Engineer: The target is a GIY-YIG nuclease family protein from Rhizobium lentis: MSGFVYMMSDKPRGVIYTGVTSDLQGRVWEHGNKIHKGFTEKYRAKNLVWFESHPNIVLAIQREKSLKRYLREWKIKLVEELNPIWMDLYERIDEIENVYRPHENTRQWSDYN

The starting nanobody, numbered sequentially, is: QVQLVESGGGLVQAGGSLRLSCAASGSNISFINMGWYRQAPGKQREVVATSIGRVIKAYADSVKGRFTISRDNDKNTVDLQMNNLKPEDTADYYCRAVHKDYNYEYYTYWGQGTQVTVSS

Backbone model:
């Protein structure tokens, strides 16, 4: 089952909420429609400004826990590497490939030449 | 090693057009973002236009409707068509590309810059 780690914000370099889900479109819709009480509803952080897809939800949960310990400036850097304009990505989720791929040992071929 | 090579800058009269080009040399790397920034004398570098993922194009408000970014993912090139140029567009223009490897590592590459001067 695929997983997504994502960040919501209210404006460029504004508040940042980090979350994880197996259904990115549904969860972001819920944030925008105030279905869940919490940070995004309190600070009106309704824009999807960054996300990362993972091959399974366990990897996504591990990543999300790590990102929640990031300094604010590190989260801003992550967003701006993908999305320097802080546009809302919600309507374009299917057009973005920001995937985690497991490490591959591609050096084996060059090591034996 | 990835190197970004810009071209197409120069002197142009207000109302004119220029096309900037950027290519990633010696690379078979897929970039999650390619785009253009600019820096005018005495100002901070700012994003002008960016191509997010495969097809998404985003623009700074100051250039919307005048500038068009286009990207060829097979050739790892990104171009900026600049129409209806204004003196305030005068700046050094820099190509930026971002690669994400398998271990969550992001690698950001910048070109050397190309000068655009728009005269009245």
């Amino acid at each position: 089952m695929s997983g997504f780690v994502y960040m919501m914000s209210d404006k460029p370099r504004g508040v940042i909420y980090t979350g994880v889900t197996s259904d990115l479109q549904g969860r972001v819709w819920e944030h925008g429609n105030k279905i869940h009480k919490g940070f995004t509803e309190k600070y009106r952080a309704k824009n999807l400004v960054w996300f990362e897809s993972h091959p399974n939800i366990v990897l996504a949960i591990q990543r999300e826990k790590s990102l929640k310990r990031y300094l604010r400036e590190w989260k801003i850097k992550l967003v701006e590497e993908l999305n320097p304009i802080w546009m809302d990505l919600y309507e374009r989720i299917d057009e973005i490939e920001n995937v985690y791929r497991p490490h591959e040992n591609t050096r084996q071929w060059s090591d034996y030449n | 090693q990835v190197q970004l090579v810009e071209s197409g800058g120069g002197l142009v009269q207000a109302g004119g057009s220029l096309r900037l080009s950027c290519a990633a040399s010696g690379s078979n790397i897929s970039f999650i973002n390619m785009g253009w920034y600019r820096q005018a004398p005495g100002k901070q570098r700012e994003v002008v236009a960016t191509s997010i993922g495969r097809v998404i194009k985003a623009y700074a408000d100051s250039v919307k409707g005048r500038f068009t970014i286009s990207r060829d993912n097979d050739k790892n090139t990104v171009d900026l068509q600049m129409n209806n140029l204004k003196p305030e567009d005068t700046a050094d223009y820099y190509c930026r590309a971002v690669h994400k490897d398998y271990n969550y590592e992001y690698y950001t590459y910048w070109g050397q810059g190309t000068q655009v001067t728009v005269s009245s």

Analyst: All structures and outcomes here are computed predictions, untested by experiment.

Engineer: Binder K100 in CDR3 salt-bridges target E52, I32 grazes the target, and S30 has no steady contact. How would affinity compare with S30N/I32V/K100R?

Analyst: Predicted affinity is comparable, so the starting design remains our template. R100 keeps the salt bridge but sits near target R63, whose like charge may offset any gain. N30 and V32 make no steady contact.

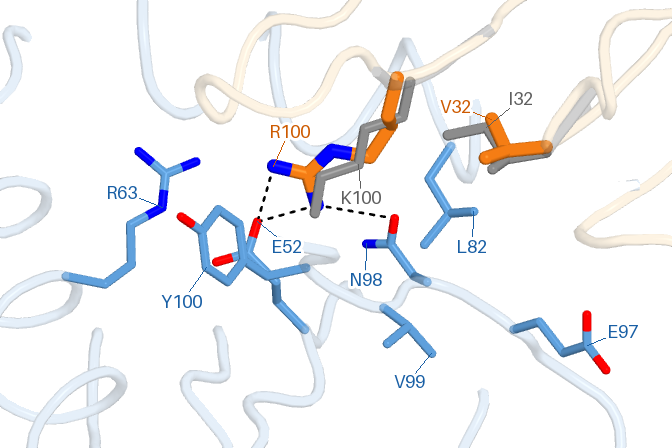
K100R and I32V near target E52, R63 and L82, with old side chains gray, new ones orange and target residues blue. Here and below, any dashes link polar atoms that lie close in one sampled model; the text goes by what most predictions agree on, which may be fewer bonds.

Engineer: Binder I56 in CDR2 rests against target M87, R92, E95 and I96. Is I56V a downgrade?

Analyst: No, a predicted upgrade, and it becomes the template. Valine touches the same four residues, so the smaller branched side chain may simply fit more comfortably.

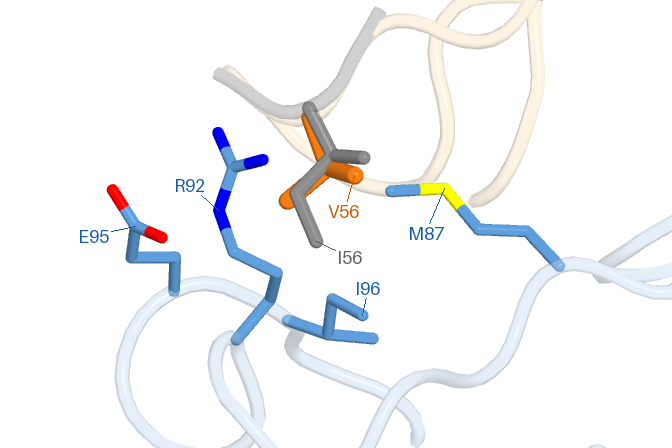
I56V beside target M87, R92, E95 and I96.

Engineer: Binder V56 occupies that patch, V55 touches target E95, and N28 has no steady partner. Is N28Q/V55N/V56H worse at binding?

Analyst: Yes, predicted to be far worse, with no reliable binding arrangement. Histidine may be too bulky and polar for the patch, though no mutation is isolated.

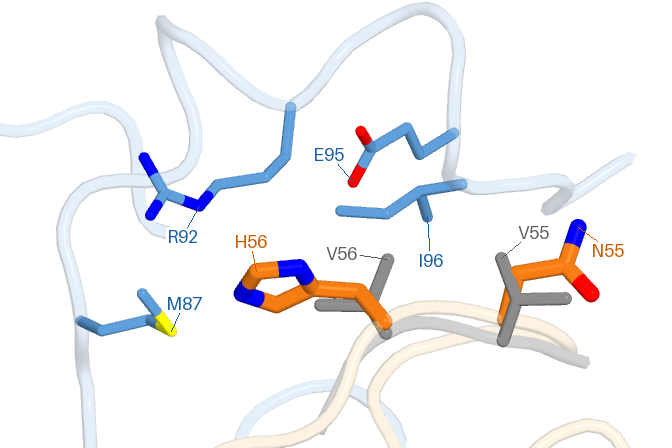
V56H and V55N near target M87, R92, E95 and I96.

Engineer: Binder R54 only brushes target E95. Can R54H out-bind the template?

Analyst: No, it is predicted to fall short. H54 has no steady contact, and binder Y104 loses its packing against target E52. Removing positive charge near an acidic residue might contribute.

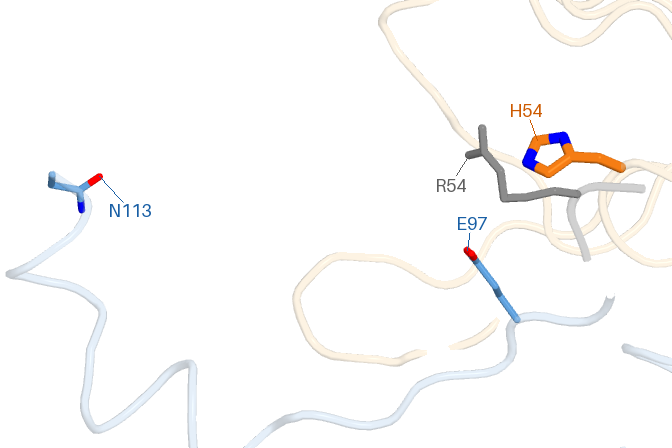
R54H with target E97 and N113.

Engineer: Binder Y59 grazes target I85, while Y106 lies against target L78 and E81. How would Y59W/Y106W compare?

Analyst: Its expected affinity is far lower, and its placement is uncertain. Either tryptophan could be too large for its site.

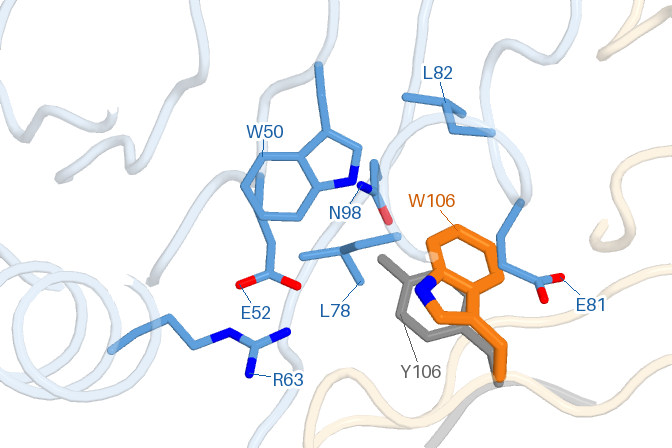
Y106W, overlaid on the template's pose, near target L78 and E81.

Engineer: Binder V98 and Y106 both contact target E81. Should V98H/Y106K count as a downgrade?

Analyst: Yes, a large predicted one, with no dependable pose. Lysine might seem suited to glutamate, but losing the valine and aromatic packing probably outweighs any attraction.

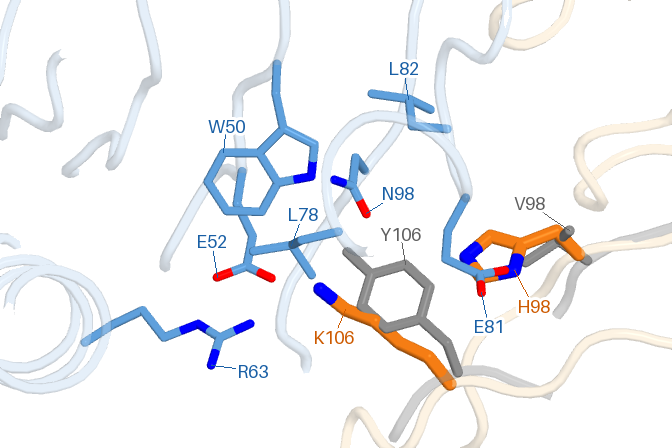
Y106K and V98H, overlaid on the template's pose, near target L78 and E81.

Engineer: Binder V55 leans on target E95, and binder Y102 on target R101. Does V55S/Y102G bind worse?

Analyst: No, it is predicted to bind better and becomes the template. S55 hydrogen-bonds to target E95, the G102 backbone to target Y100, and binder R54 gains a backbone bond to E95. A hydroxyl and a more flexible loop may both help.

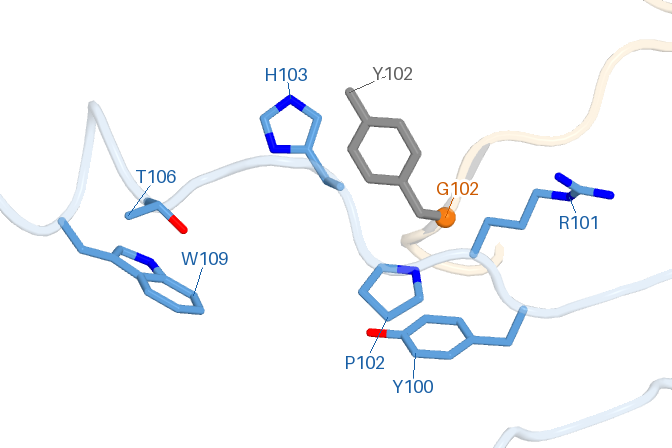
Y102G near target Y100 and R101.

Engineer: Binder I32 touches target L82, N103 grazes target Y100, and Y106 contacts target L78, E81 and N98. Can I32M/N103Y/Y106R beat the template?

Analyst: No, its modelled binding falls short. The pose shifts, M32 and R106 lack steady contacts, and Y103 only brushes target R101. Binder N33's hydrogen bond and K100's salt bridge also go. Losing the ring at 106 is a plausible cause.

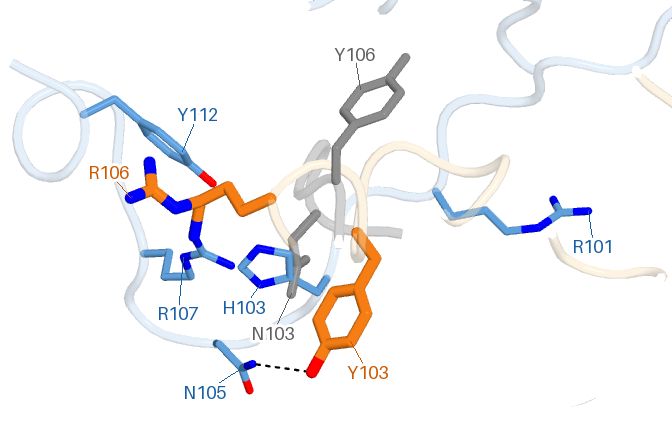
N103Y and Y106R near target R101 and H103, with the template overlaid on the new pose.

Engineer: Binder K57 skims target M87, and H99 has no steady contact. What happens to affinity with K57T/H99Y?

Analyst: It is predicted to rise, and both mutations join the template. T57 still skims M87, while Y99 meets target W109. That aromatic contact may explain the gain, though the mutations are not separated.

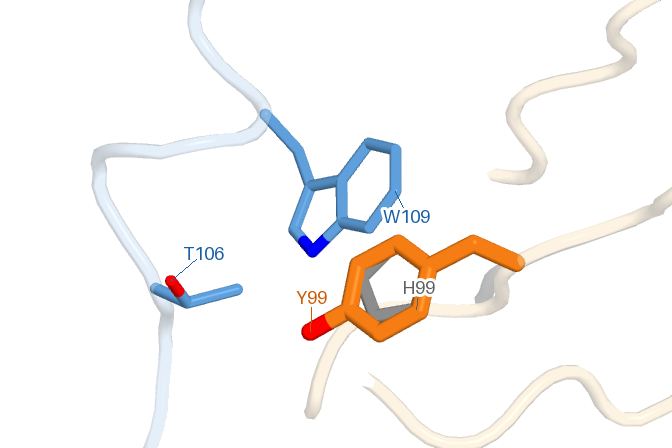
H99Y near target T106 and W109.

Engineer: Binder S55 hydrogen-bonds to target E95. Is S55T a step down?

Analyst: No, essentially a lateral move in predicted binding, so the template keeps serine. Threonine makes the same bond, and its extra methyl apparently adds little.

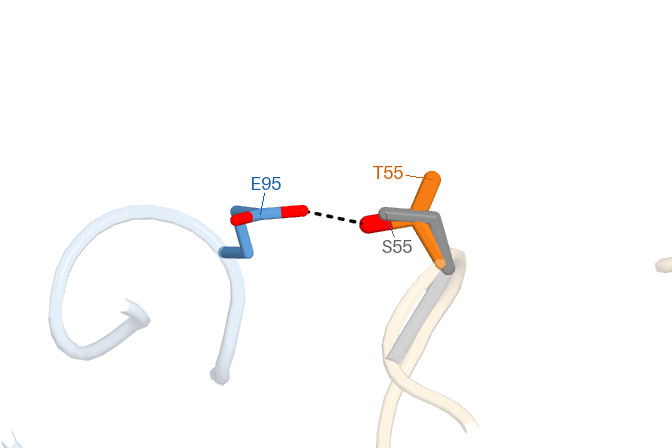
S55T beside target E95.

Engineer: Binder I29 touches target W109, S30 lacks a partner, and K100 contacts target N98 and V99. Is I29L/S30N/K100V a weaker binder?

Analyst: No, it is predicted to be stronger and becomes the template. In a shifted pose, L29 grazes target Q108, N30 hydrogen-bonds to it, and V100 meets target Y100. Binder Y104 and Y106 gain hydrogen bonds, although some other contacts go. S30N also appears in the earlier tie, so the benefit may depend on the combination.

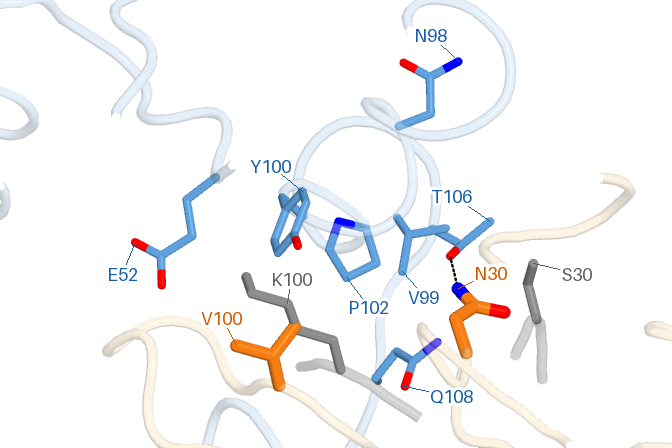
K100V and S30N near target Y100 and Q108.

Engineer: Binder I52 nestles among target L82, N83, M87 and I96, while G53 brushes target V99. Can I52V/G53D out-bind the template?

Analyst: No, it is predicted to fall far short. V52 loses target N83 and M87, although D53 contacts target I96 and bonds to E97's backbone. Lost packing and neighboring negative charges could each hurt.

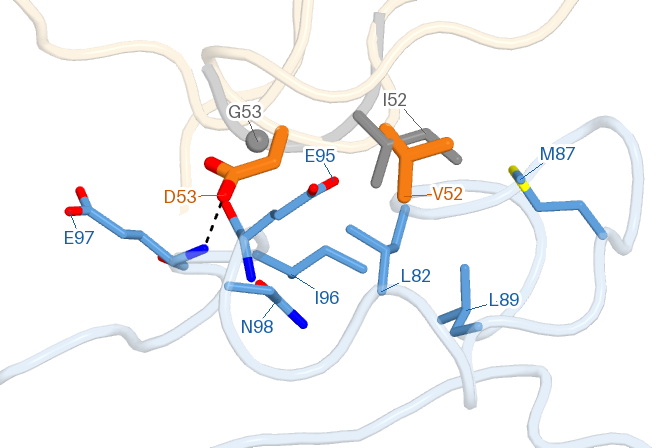
I52V and G53D near target L82, M87, I96 and E97.

Engineer: Binder Y104 lies against target E52, H54 and Y100 and bonds to S53's backbone. How would Y104E compare?

Analyst: Predicted affinity is lower. Glutamate touches target H54 and R63 but sits near E52, which probably repels it. Binder V100 also loses target Y100.

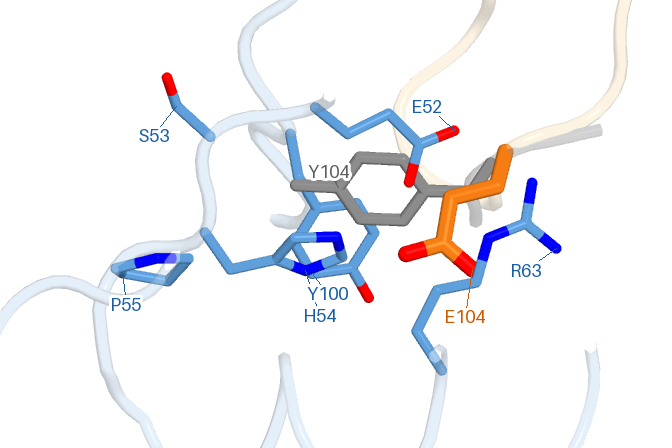
Y104E among target E52, H54 and R63.

Engineer: Is Y104A, replacing that same tyrosine, a downgrade?

Analyst: Yes, a predicted downgrade. Alanine only grazes target E52, R63 and Y100. Since a neutral replacement also loses, the tyrosine's own contacts probably matter.

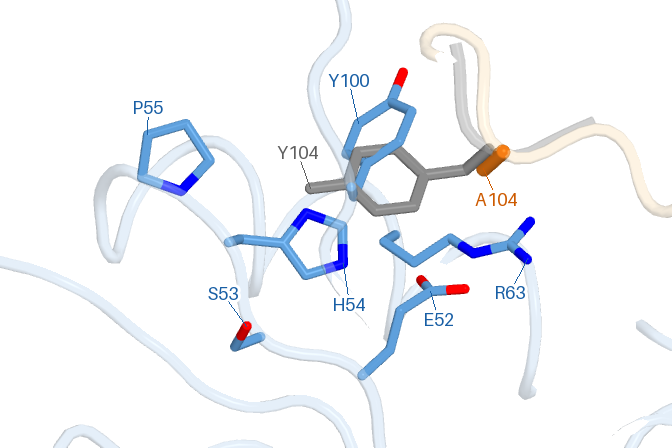
Y104A among target E52, R63 and Y100.

Engineer: Binder R96 bonds to target E80's backbone and salt-bridges E81, G102 now lacks steady contact, and Y106 engages target E52, L78 and E81. Is R96V/G102D/Y106I worse?

Analyst: Yes, computed binding is far worse. V96 has no steady contact and I106 keeps only target E81. D102 reaches target P102 and H103, apparently too little to compensate.

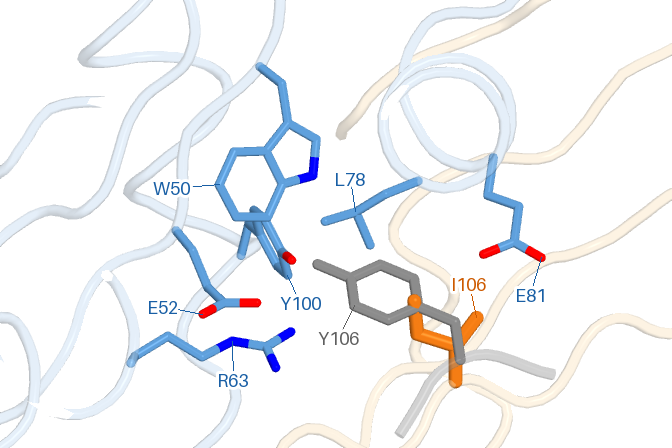
Y106I near target E52, L78 and E81.

Engineer: Binder A58 sits against target I85, and N28 has no steady partner. Can N28Y/A58K bind more tightly?

Analyst: No, it is expected to fall far short, and no trustworthy pose emerges. Lysine may crowd a site suited to alanine, but N28Y cannot be excluded.

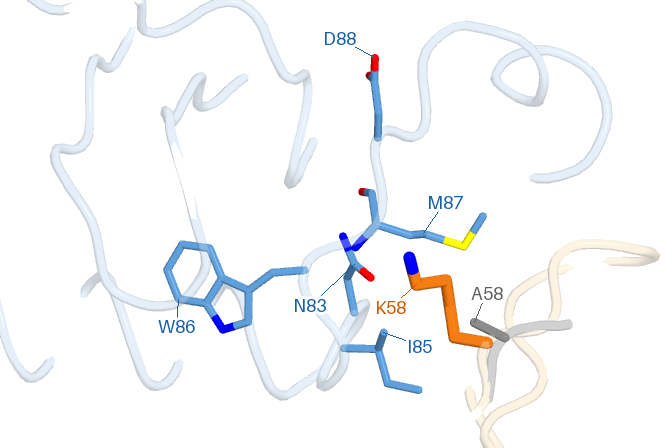
A58K, overlaid on the template's pose, near target I85 and M87.

Engineer: Binder Y59 brushes target I85, and V98 touches target E81. Where would Y59R/V98I leave affinity?

Analyst: Roughly unchanged in the predictions, so the template stays. Both new residues keep those contacts, and gains and losses elsewhere may cancel.

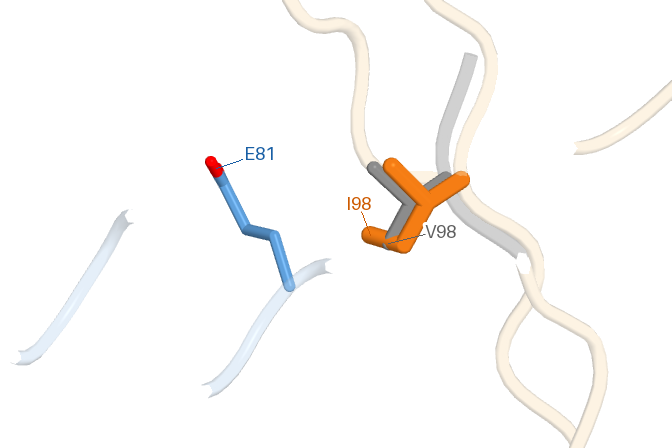
V98I beside target E81.

Engineer: Which design is best overall?

Analyst: The one carrying I29L/S30N/V55S/I56V/K57T/H99Y/K100V/Y102G, predicted to bind far better than the start, with a confident interface: QVQLVESGGGLVQAGGSLRLSCAASGSNLNFINMGWYRQAPGKQREVVATSIGRSVTAYADSVKGRFTISRDNDKNTVDLQMNNLKPEDTADYYCRAVYVDGNYEYYTYWGQGTQVTVSS

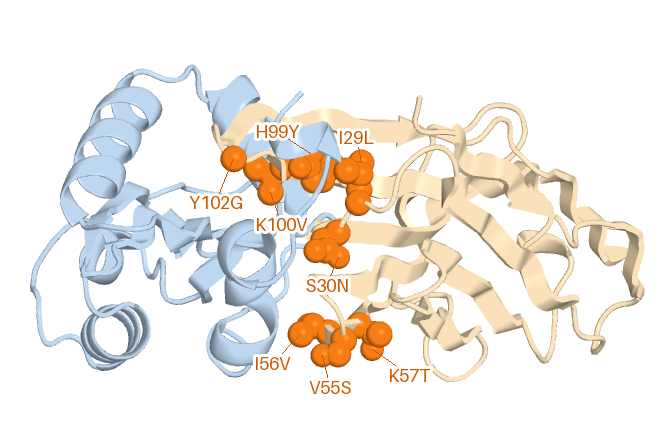
The final complex, with the target pale blue, the binder pale orange and side chains that differ from the start as orange spheres.

Engineer: What does this target want from a binder?

Analyst: The predictions favor compact, largely nonpolar side chains in and around CDR2: I52 and V56 against target M87 and I96, and V47, T50 and A58 over target P84 and I85. A small hydroxyl-bearing residue suits binder position 55. In CDR1, N30 and N33 supply hydrogen bonds.

In CDR3, they favor tyrosines at 104 and 106 around target E52, with R96 and a branched hydrophobic residue at 98 against target E81. Binder Y99, V100 and G102 are favored too, though each is seen only in combination.

They argue against replacing either Y104 or Y106, and against R54H. More tentatively, because these changes come in groups, they disfavor bulky polar residues at binder positions 56 and 58, removing R96, and shortening I52 alongside an acidic residue at 53.